Target, a transposase-like protein from Alphaproteobacteria: MSKTTNKFSPEVRARAVRMVLDHQGEYSSRWAAVSSIAAKIGCTAQTLNEWVKKAEVDDGSRPGLPSDVAEKMKALKR

Starting antibody Fv: VH: EVQLVQSGAEVKKPGESLKISCQSSGYISAYIRLGWVRQMPGKGLEWMGIISLYKGTTRYSPSFQGQVTISADKSISTAYLQWSSLKASDTAMYYCVRLDPYNGNAYIEYWGQGTLVTVSS VL: AIQLTQSPSSLSASVGDRVTITCRASQGIISHLAWYQQKPGKAPKLLIYDTSKLQSGVPSRFSGSGSGTDFTLTISSLQPEDFATYYCQQYLMFPLTFGGGTKVEIK

In silico complex, binder last:
Amino acid sequence: MSKTTNKFSPEVRARAVRMVLDHQGEYSSRWAAVSSIAAKIGCTAQTLNEWVKKAEVDDGSRPGLPSDVAEKMKALKR
Amino acid sequence: EVQLVQSGAEVKKPGESLKISCQSSGYISAYIRLGWVRQMPGKGLEWMGIISLYKGTTRYSPSFQGQVTISADKSISTAYLQWSSLKASDTAMYYCVRLDPYNGNAYIEYWGQGTLVTVSS
Amino acid sequence: AIQLTQSPSSLSASVGDRVTITCRASQGIISHLAWYQQKPGKAPKLLIYDTSKLQSGVPSRFSGSGSGTDFTLTISSLQPEDFATYYCQQYLMFPLTFGGGTKVEIK
């Protein structure tokens, strides 16, 4: 868990991610969408981009390690 | 080095069809977007639309939606701009453009030499 | 659509002058603004992207600044080869839009 997640509730993060995914077609690029929405939320574009990428991995639309599996692996390494 | 090479100048009559081309050479990736910009004589620049070369998806400016067709042949890295029925008001310079594939931004990194289209009776 | 208003529409200046061109967006575009130079009979060429970043090969006398809705292109010491028309372009949202252009003429 990054330090930035303590500042933003799961509900705020989910809404921000949904805003990107639902509205990205209005923007000239994914980065343009993320930049605009991050400014409205008060987080960095990089932070929101990471939330969006994780959400896409968790729903299967992007390759990678799902968040719950990544958390279990981190716990086992402690 | 990236180059955009457009087809040559065209002289047409109203009502005729036309398809002009733009071939991209140099670095090629799945993220390349090619597009078209119109410049009417003595006027400014107007974005017409873009196509994702390998996905084939298009986005048009509202002013040009339904007025032109943008298409591509990815096997030869070529985009096209088509009119089914030209009007005298289509007389203009048409620039092919390539958008920066890095950062996912839509500023225009490369411009073709232009294709002059003249439509007159 | 996001409208871009450039001013002035034209200007005359002498070699060595400092030239400033402004571009105002009808709504905030953060830093998603590019500047292009077009010489007579030639295709435009990219000068500046992301408001202030110089494209490779562009002389350092060109600079860009601004944010949100108000943007500026500056030529610190005008050279004979800088007479051209300059356009701003926003790339935050579709449709992509250009400013109306600023023609820079040598006195």

The site on the target comprises a short loop, Tyr27, Ser28 and Ser29, and the helical residues on either side of it: Gly25, Glu26, Trp31, Ala32, Ser35 and Ser36. Antibody residues are labelled heavy or light and numbered sequentially along each chain. All structures and outcomes here come from a structural model, and are plausible predictions that no experiment has checked. Each variant is built on, and compared with, the best design so far, called the parent.

The first variant changes heavy Leu99 to Thr in CDR-H3, and predicted binding is improved. The starting design cannot be placed on the target with confidence, so there are no earlier contacts to compare. Heavy Thr99 makes no consistent contact itself, which suggests that the smaller, more polar side chain acts indirectly, perhaps through the shape of the loop. This variant becomes the parent.

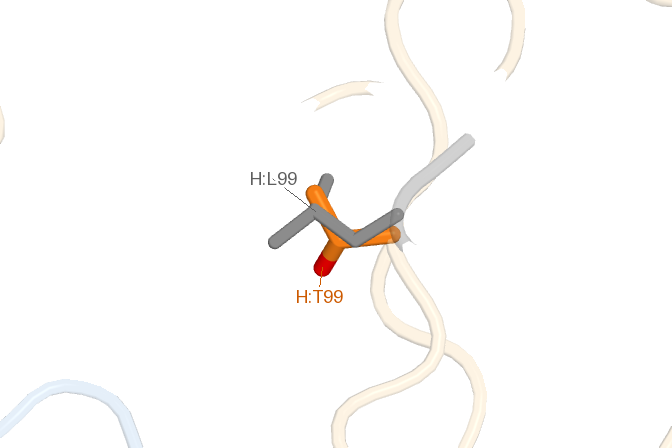
Heavy Leu99 to Thr, with the old side chain gray and the new one orange; target residues, blue in close-ups, are too distant to appear here. Dashes in these pictures mark polar contacts in a single prediction; the text counts only contacts that most of the models share.

Mutating light Phe94 to Thr in CDR-L3 makes predicted binding much weaker. In the parent, light Phe94 rests against target Tyr27 and Ser28, and its backbone hydrogen-bonds to the backbone of target Glu26. With threonine, the model finds no reliable binding arrangement. The short, branched side chain probably cannot replace the packing surface of the ring.

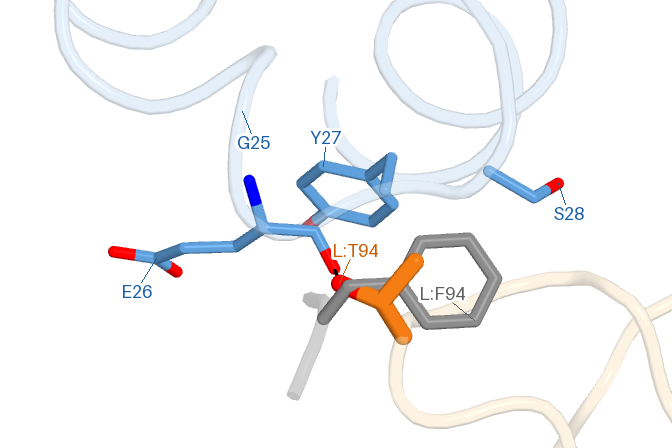
Light Phe94 to Thr, with target Gly25, Glu26, Tyr27 and Ser28.

Heavy Tyr31 to Gly in CDR-H1 is paired with heavy Tyr102 to Arg in CDR-H3, and predicted binding is stronger. Neither position touches the target consistently, before or after. The contacts therefore do not explain the gain, and it cannot be assigned to either mutation alone. Both are carried forward.

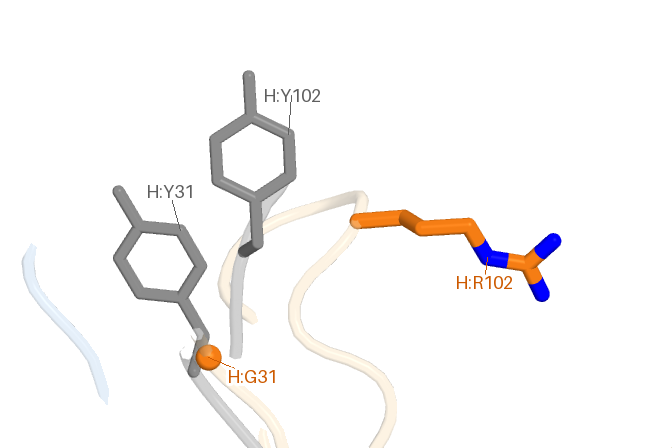
Heavy Tyr31 to Gly and heavy Tyr102 to Arg, with no target residue near enough to show.

With heavy Arg59 to Trp in CDR-H2 and light Leu92 to Pro in CDR-L3, predicted binding is greatly reduced. Heavy Arg59 donates a hydrogen bond to the backbone of target Gly25. Light Leu92 lies against target Tyr27 and Ala32 and shares a backbone hydrogen bond with target Ser28. The variant has no dependable placement. Either mutation could be responsible, since tryptophan lacks the flexible reach of arginine and proline has no backbone NH to donate.

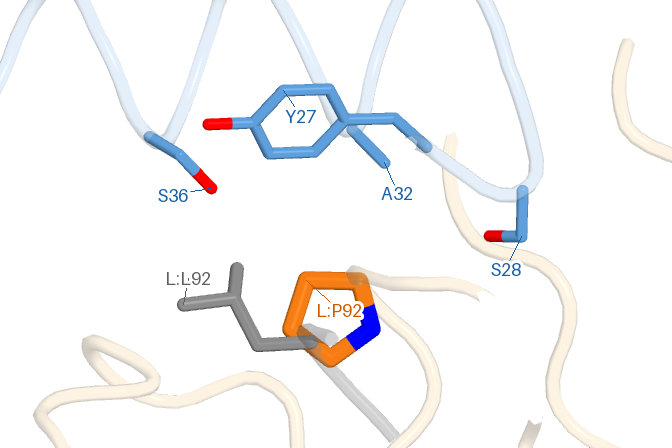
Light Leu92 to Pro, with target Tyr27, Ser28, Ala32 and Ser36.

Changing heavy Arg33 to His in CDR-H1 weakens predicted binding. The arginine hydrogen-bonds to the backbone of target Ser28, whereas the histidine makes no lasting contact. Histidine can also donate a hydrogen bond, but it is probably too short to span this gap.

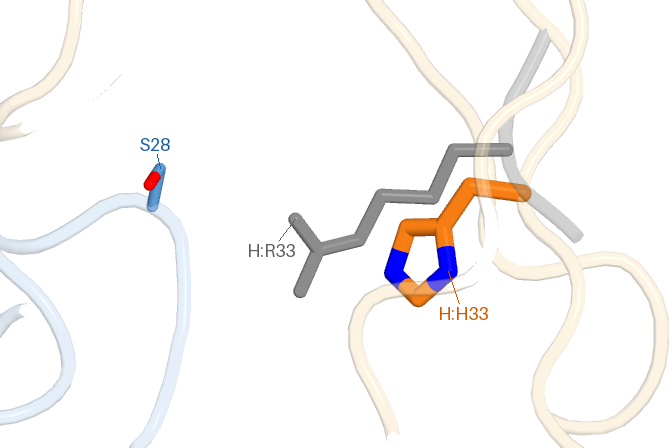
Heavy Arg33 to His, shown with target Ser28.

At the same position, heavy Arg33 to Gly also reduces predicted binding. Glycine has no side chain to offer, and the hydrogen bond to target Ser28 disappears with nothing in its place. The cost may reflect that lost bond, the lost side-chain bulk, or both.

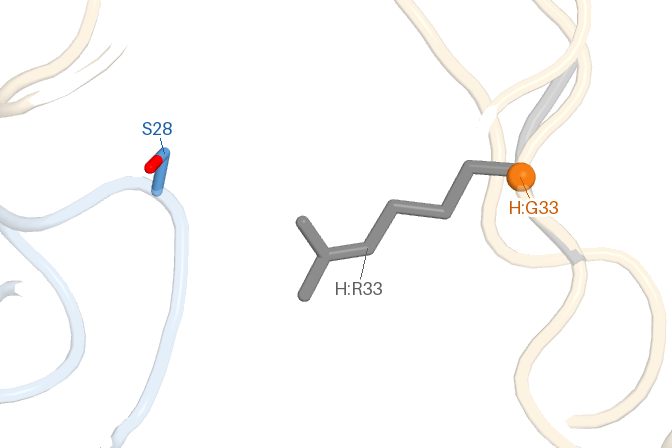
Heavy Arg33 to Gly, shown with target Ser28.

The next variant combines heavy Gly104 to Leu in CDR-H3 with light His32 to Tyr in CDR-L1, and predicted binding is essentially unchanged. Heavy Leu104 keeps the backbone hydrogen bond that glycine makes to target Ser29. Light Tyr32 retains the histidine's contact with target Ala32 and adds packing and a hydrogen bond with target Ser35. These additions bring no net gain, possibly because the mutations offset each other. Neither is kept.

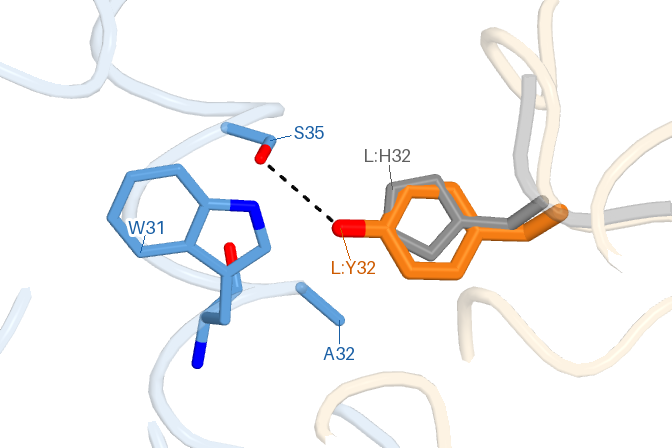
Light His32 to Tyr, with target Trp31, Ala32 and Ser35.

Light Leu92 to Phe gives weaker predicted binding. The phenylalanine preserves the contacts with target Tyr27 and Ala32 and the backbone bond to target Ser28, and it also reaches target Ser36. Elsewhere, heavy Ala106 comes to rest against target Ser28. The contacts alone do not account for the loss, although a rigid ring may fit this space less comfortably than leucine does.

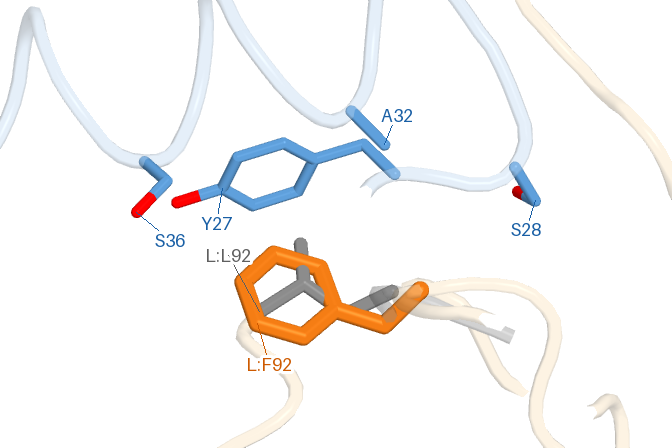
Light Leu92 to Phe, with target Tyr27, Ser28, Ala32 and Ser36.

When light Phe94 is changed to Lys, predicted binding is sharply reduced. The lysine keeps the backbone bond to target Glu26, still lies along target Tyr27 and Ser28, and adds a hydrogen bond to the backbone of target Gly25. Taken with the threonine result, this suggests that the aromatic ring itself matters. A flexible, charged chain offers no flat face and is costly to withdraw from water.

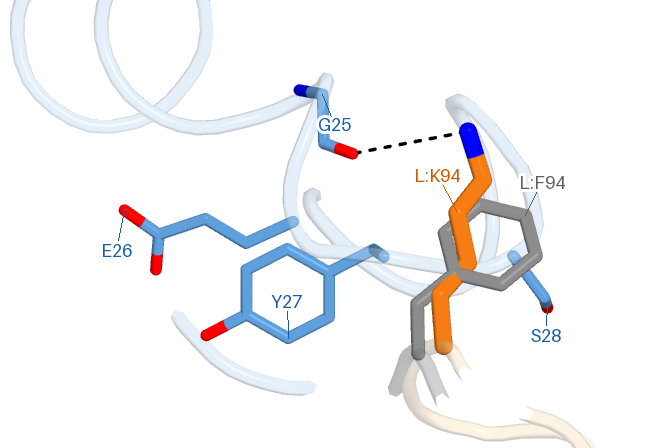
Light Phe94 to Lys, with target Gly25, Glu26, Tyr27 and Ser28.

Light Leu92 to Gly leaves predicted binding far weaker. The mutation removes the side chain that covers target Tyr27 and Ala32, and the antibody can no longer be positioned reliably. Glycine may also loosen the stretch of backbone that bonds to target Ser28.

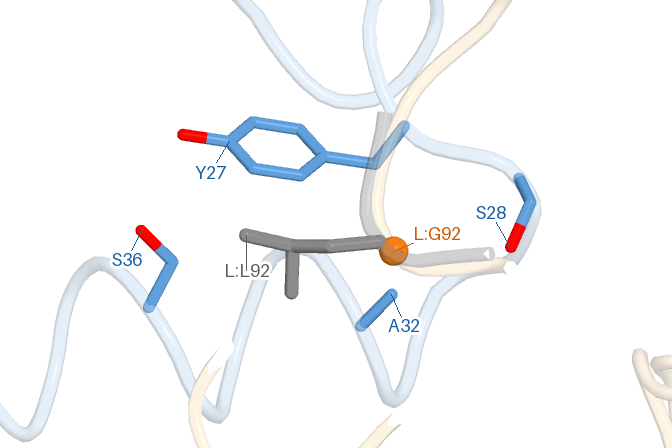
Light Leu92 to Gly, with target Tyr27, Ser28, Ala32 and Ser36.

For heavy Asn105 to His in CDR-H3, predicted binding is about the same. The asparagine only grazes target Ser29 and Trp31, and the histidine has no persistent contact. This peripheral side chain seems to contribute little, and the parent is retained.

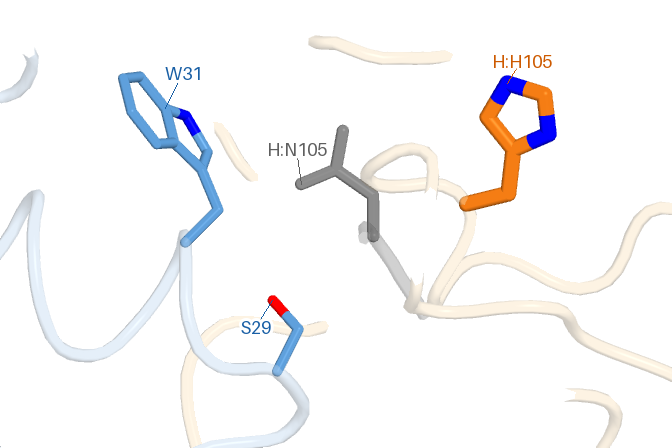
Heavy Asn105 to His, with target Ser29 and Trp31.

Pairing light Leu92 to Pro with light Leu96 to Ile, both in CDR-L3, greatly reduces predicted binding. In the parent, light Leu96 only brushes target Ser28, while light Leu92 supplies both packing and a backbone hydrogen bond. The variant settles into no convincing complex. Proline is the likelier cause, since both variants containing it fare similarly, but it is not tested alone.

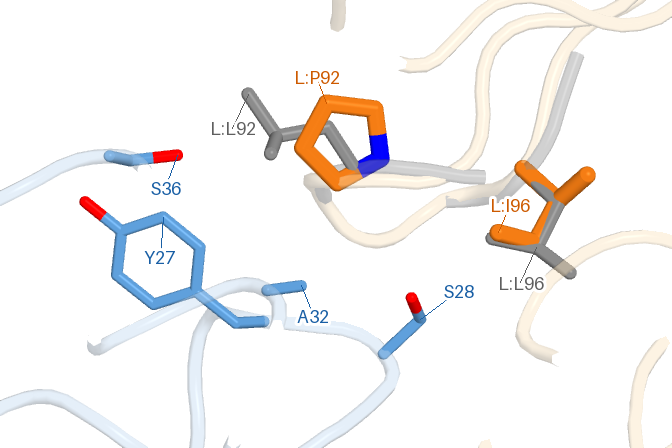
Light Leu92 to Pro and light Leu96 to Ile, with target Tyr27, Ser28, Ala32 and Ser36.

Light Tyr91 to Leu together with light Phe94 to Tyr leaves predicted binding roughly unchanged. Light residue 91 bonds to target Ser28 through its backbone, which leucine also does. Light Tyr94 reproduces the phenylalanine's contacts with target Glu26, Tyr27 and Ser28, consistent with a preference for an aromatic ring. Light His32 gains a hydrogen bond to target Ser35 and light Leu96 packs against target Ser28, without net benefit. The pair is not adopted.

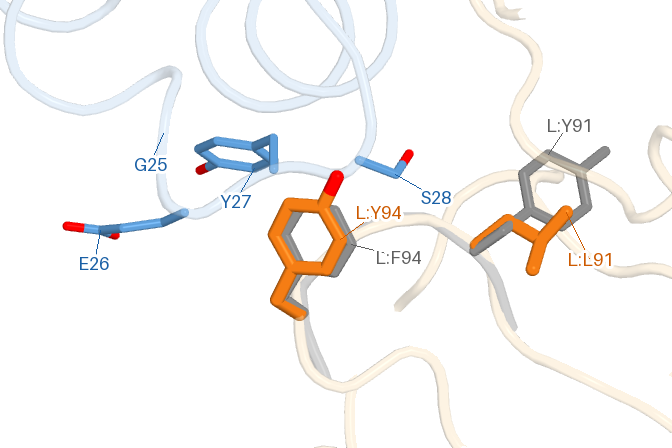
Light Phe94 to Tyr and light Tyr91 to Leu, with target Gly25, Glu26, Tyr27 and Ser28.

With light Met93 to Tyr in CDR-L3, predicted binding is much weaker. Both side chains lie against target Tyr27, so the contacts offer no explanation. One possibility is that the slender, flexible methionine adapts to a space that cannot readily take a broad ring.

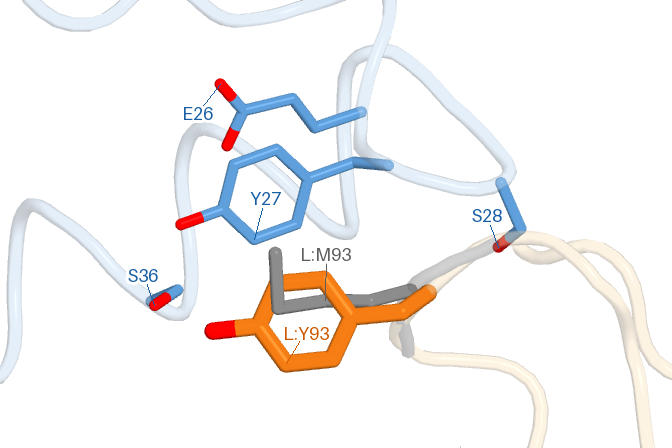
Light Met93 to Tyr, with target Glu26, Tyr27, Ser28 and Ser36.

A variant carrying heavy Gly104 to Ser and light Leu92 to Gly shows a large reduction in predicted binding. In the parent, heavy Gly104 bonds to target Ser29 and light Leu92 engages target Tyr27, Ser28 and Ala32; in the variant, the placement is uncertain. Light Gly92 has a similar effect alone, so the result says little about the serine.

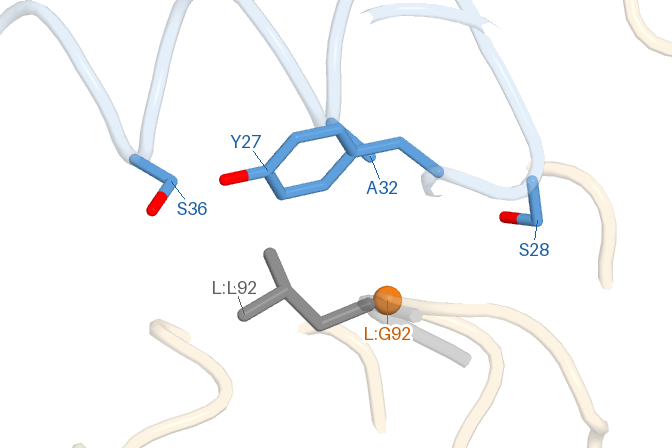
Light Leu92 to Gly, shown beside target Tyr27, Ser28, Ala32 and Ser36.

Heavy Arg33 to Ile, combined with light Ile30 to Val in CDR-L1, has little effect on predicted binding. Heavy Ile33 loses the hydrogen bond to target Ser28. The shorter light Val30 still touches target Ser35 but gives up target Ser36, which light Leu92 now contacts. The arginine's bond is thus apparently dispensable in this setting, though it is unclear which mutation compensates. The parent stays as it is.

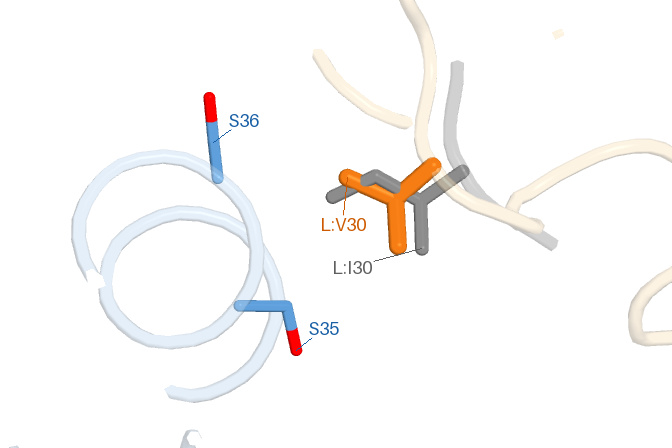
Light Ile30 to Val, with target Ser35 and Ser36.

Mutating light His32 to Phe improves predicted binding. Where the histidine packs only against target Ala32, the phenylalanine extends across target Trp31, Ala32 and Ser35. A larger, nonpolar ring probably suits this partly hydrophobic helical surface. Tyrosine brings no gain in the earlier variant, but its hydroxyl or the accompanying heavy Leu104 could account for the difference. Light Phe32 joins the parent.

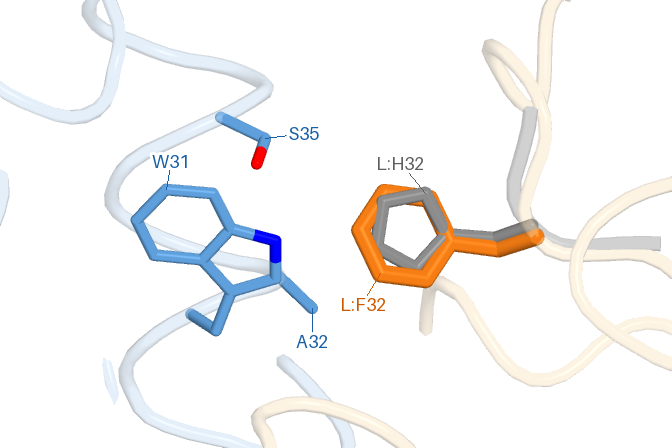
Light His32 to Phe, with target Trp31, Ala32 and Ser35.

Heavy Gly104 to Trp makes predicted binding weaker. The backbone hydrogen bond to target Ser29 persists and the indole adds no contact, so no lost interaction explains the result. The bulky side chain may crowd its neighbours or strain a loop shape that glycine adopts easily.

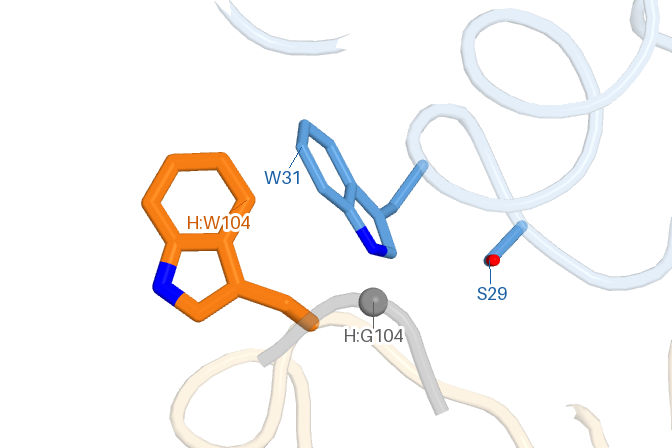
Heavy Gly104 to Trp, with target Ser29 and Trp31.

The best design overall carries heavy Tyr31 to Gly, heavy Leu99 to Thr, heavy Tyr102 to Arg and light His32 to Phe. Its predicted binding is much stronger than that of the starting design, and its interface is modelled with moderate confidence.

Final sequence: VH: EVQLVQSGAEVKKPGESLKISCQSSGYISAGIRLGWVRQMPGKGLEWMGIISLYKGTTRYSPSFQGQVTISADKSISTAYLQWSSLKASDTAMYYCVRTDPRNGNAYIEYWGQGTLVTVSS VL: AIQLTQSPSSLSASVGDRVTITCRASQGIISFLAWYQQKPGKAPKLLIYDTSKLQSGVPSRFSGSGSGTDFTLTISSLQPEDFATYYCQQYLMFPLTFGGGTKVEIK

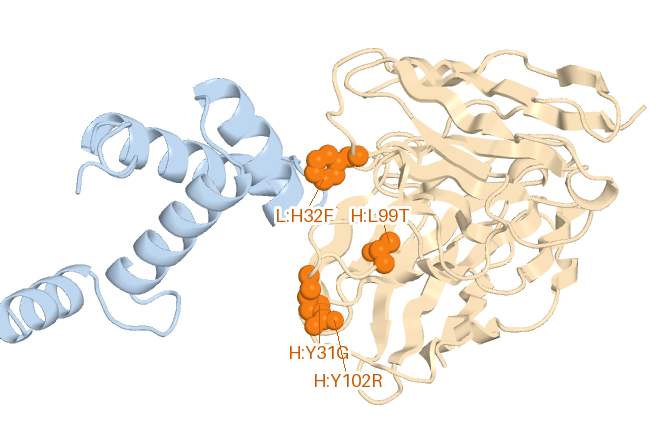
The whole final complex, with the target pale blue, the antibody pale orange and the side chains that differ from the start as orange spheres.

The predictions favor a binder that holds target Glu26 to Ser28 with CDR-L3, using backbone hydrogen bonds supported by well-fitted side chains. That means leucine at light 92, methionine at light 93 and an aromatic ring at light 94. Against the adjoining target helix, they favor phenylalanine at light 32, with an aliphatic residue at light 30 alongside. The heavy chain adds hydrogen bonds from Arg33, Arg59 and the backbone of Gly104 to target Ser28, Gly25 and Ser29, respectively. Heavy Thr99 and the pair of heavy Gly31 and Arg102 are also favored, despite making no consistent contact.

The changes to avoid are glycine, phenylalanine and probably proline at light 92, tyrosine at light 93, threonine or lysine at light 94, histidine or glycine at heavy 33, and tryptophan at heavy 104. Added contacts alone are a poor guide at this site, where predicted binding appears to depend more on whether each side chain has a suitable size and polarity.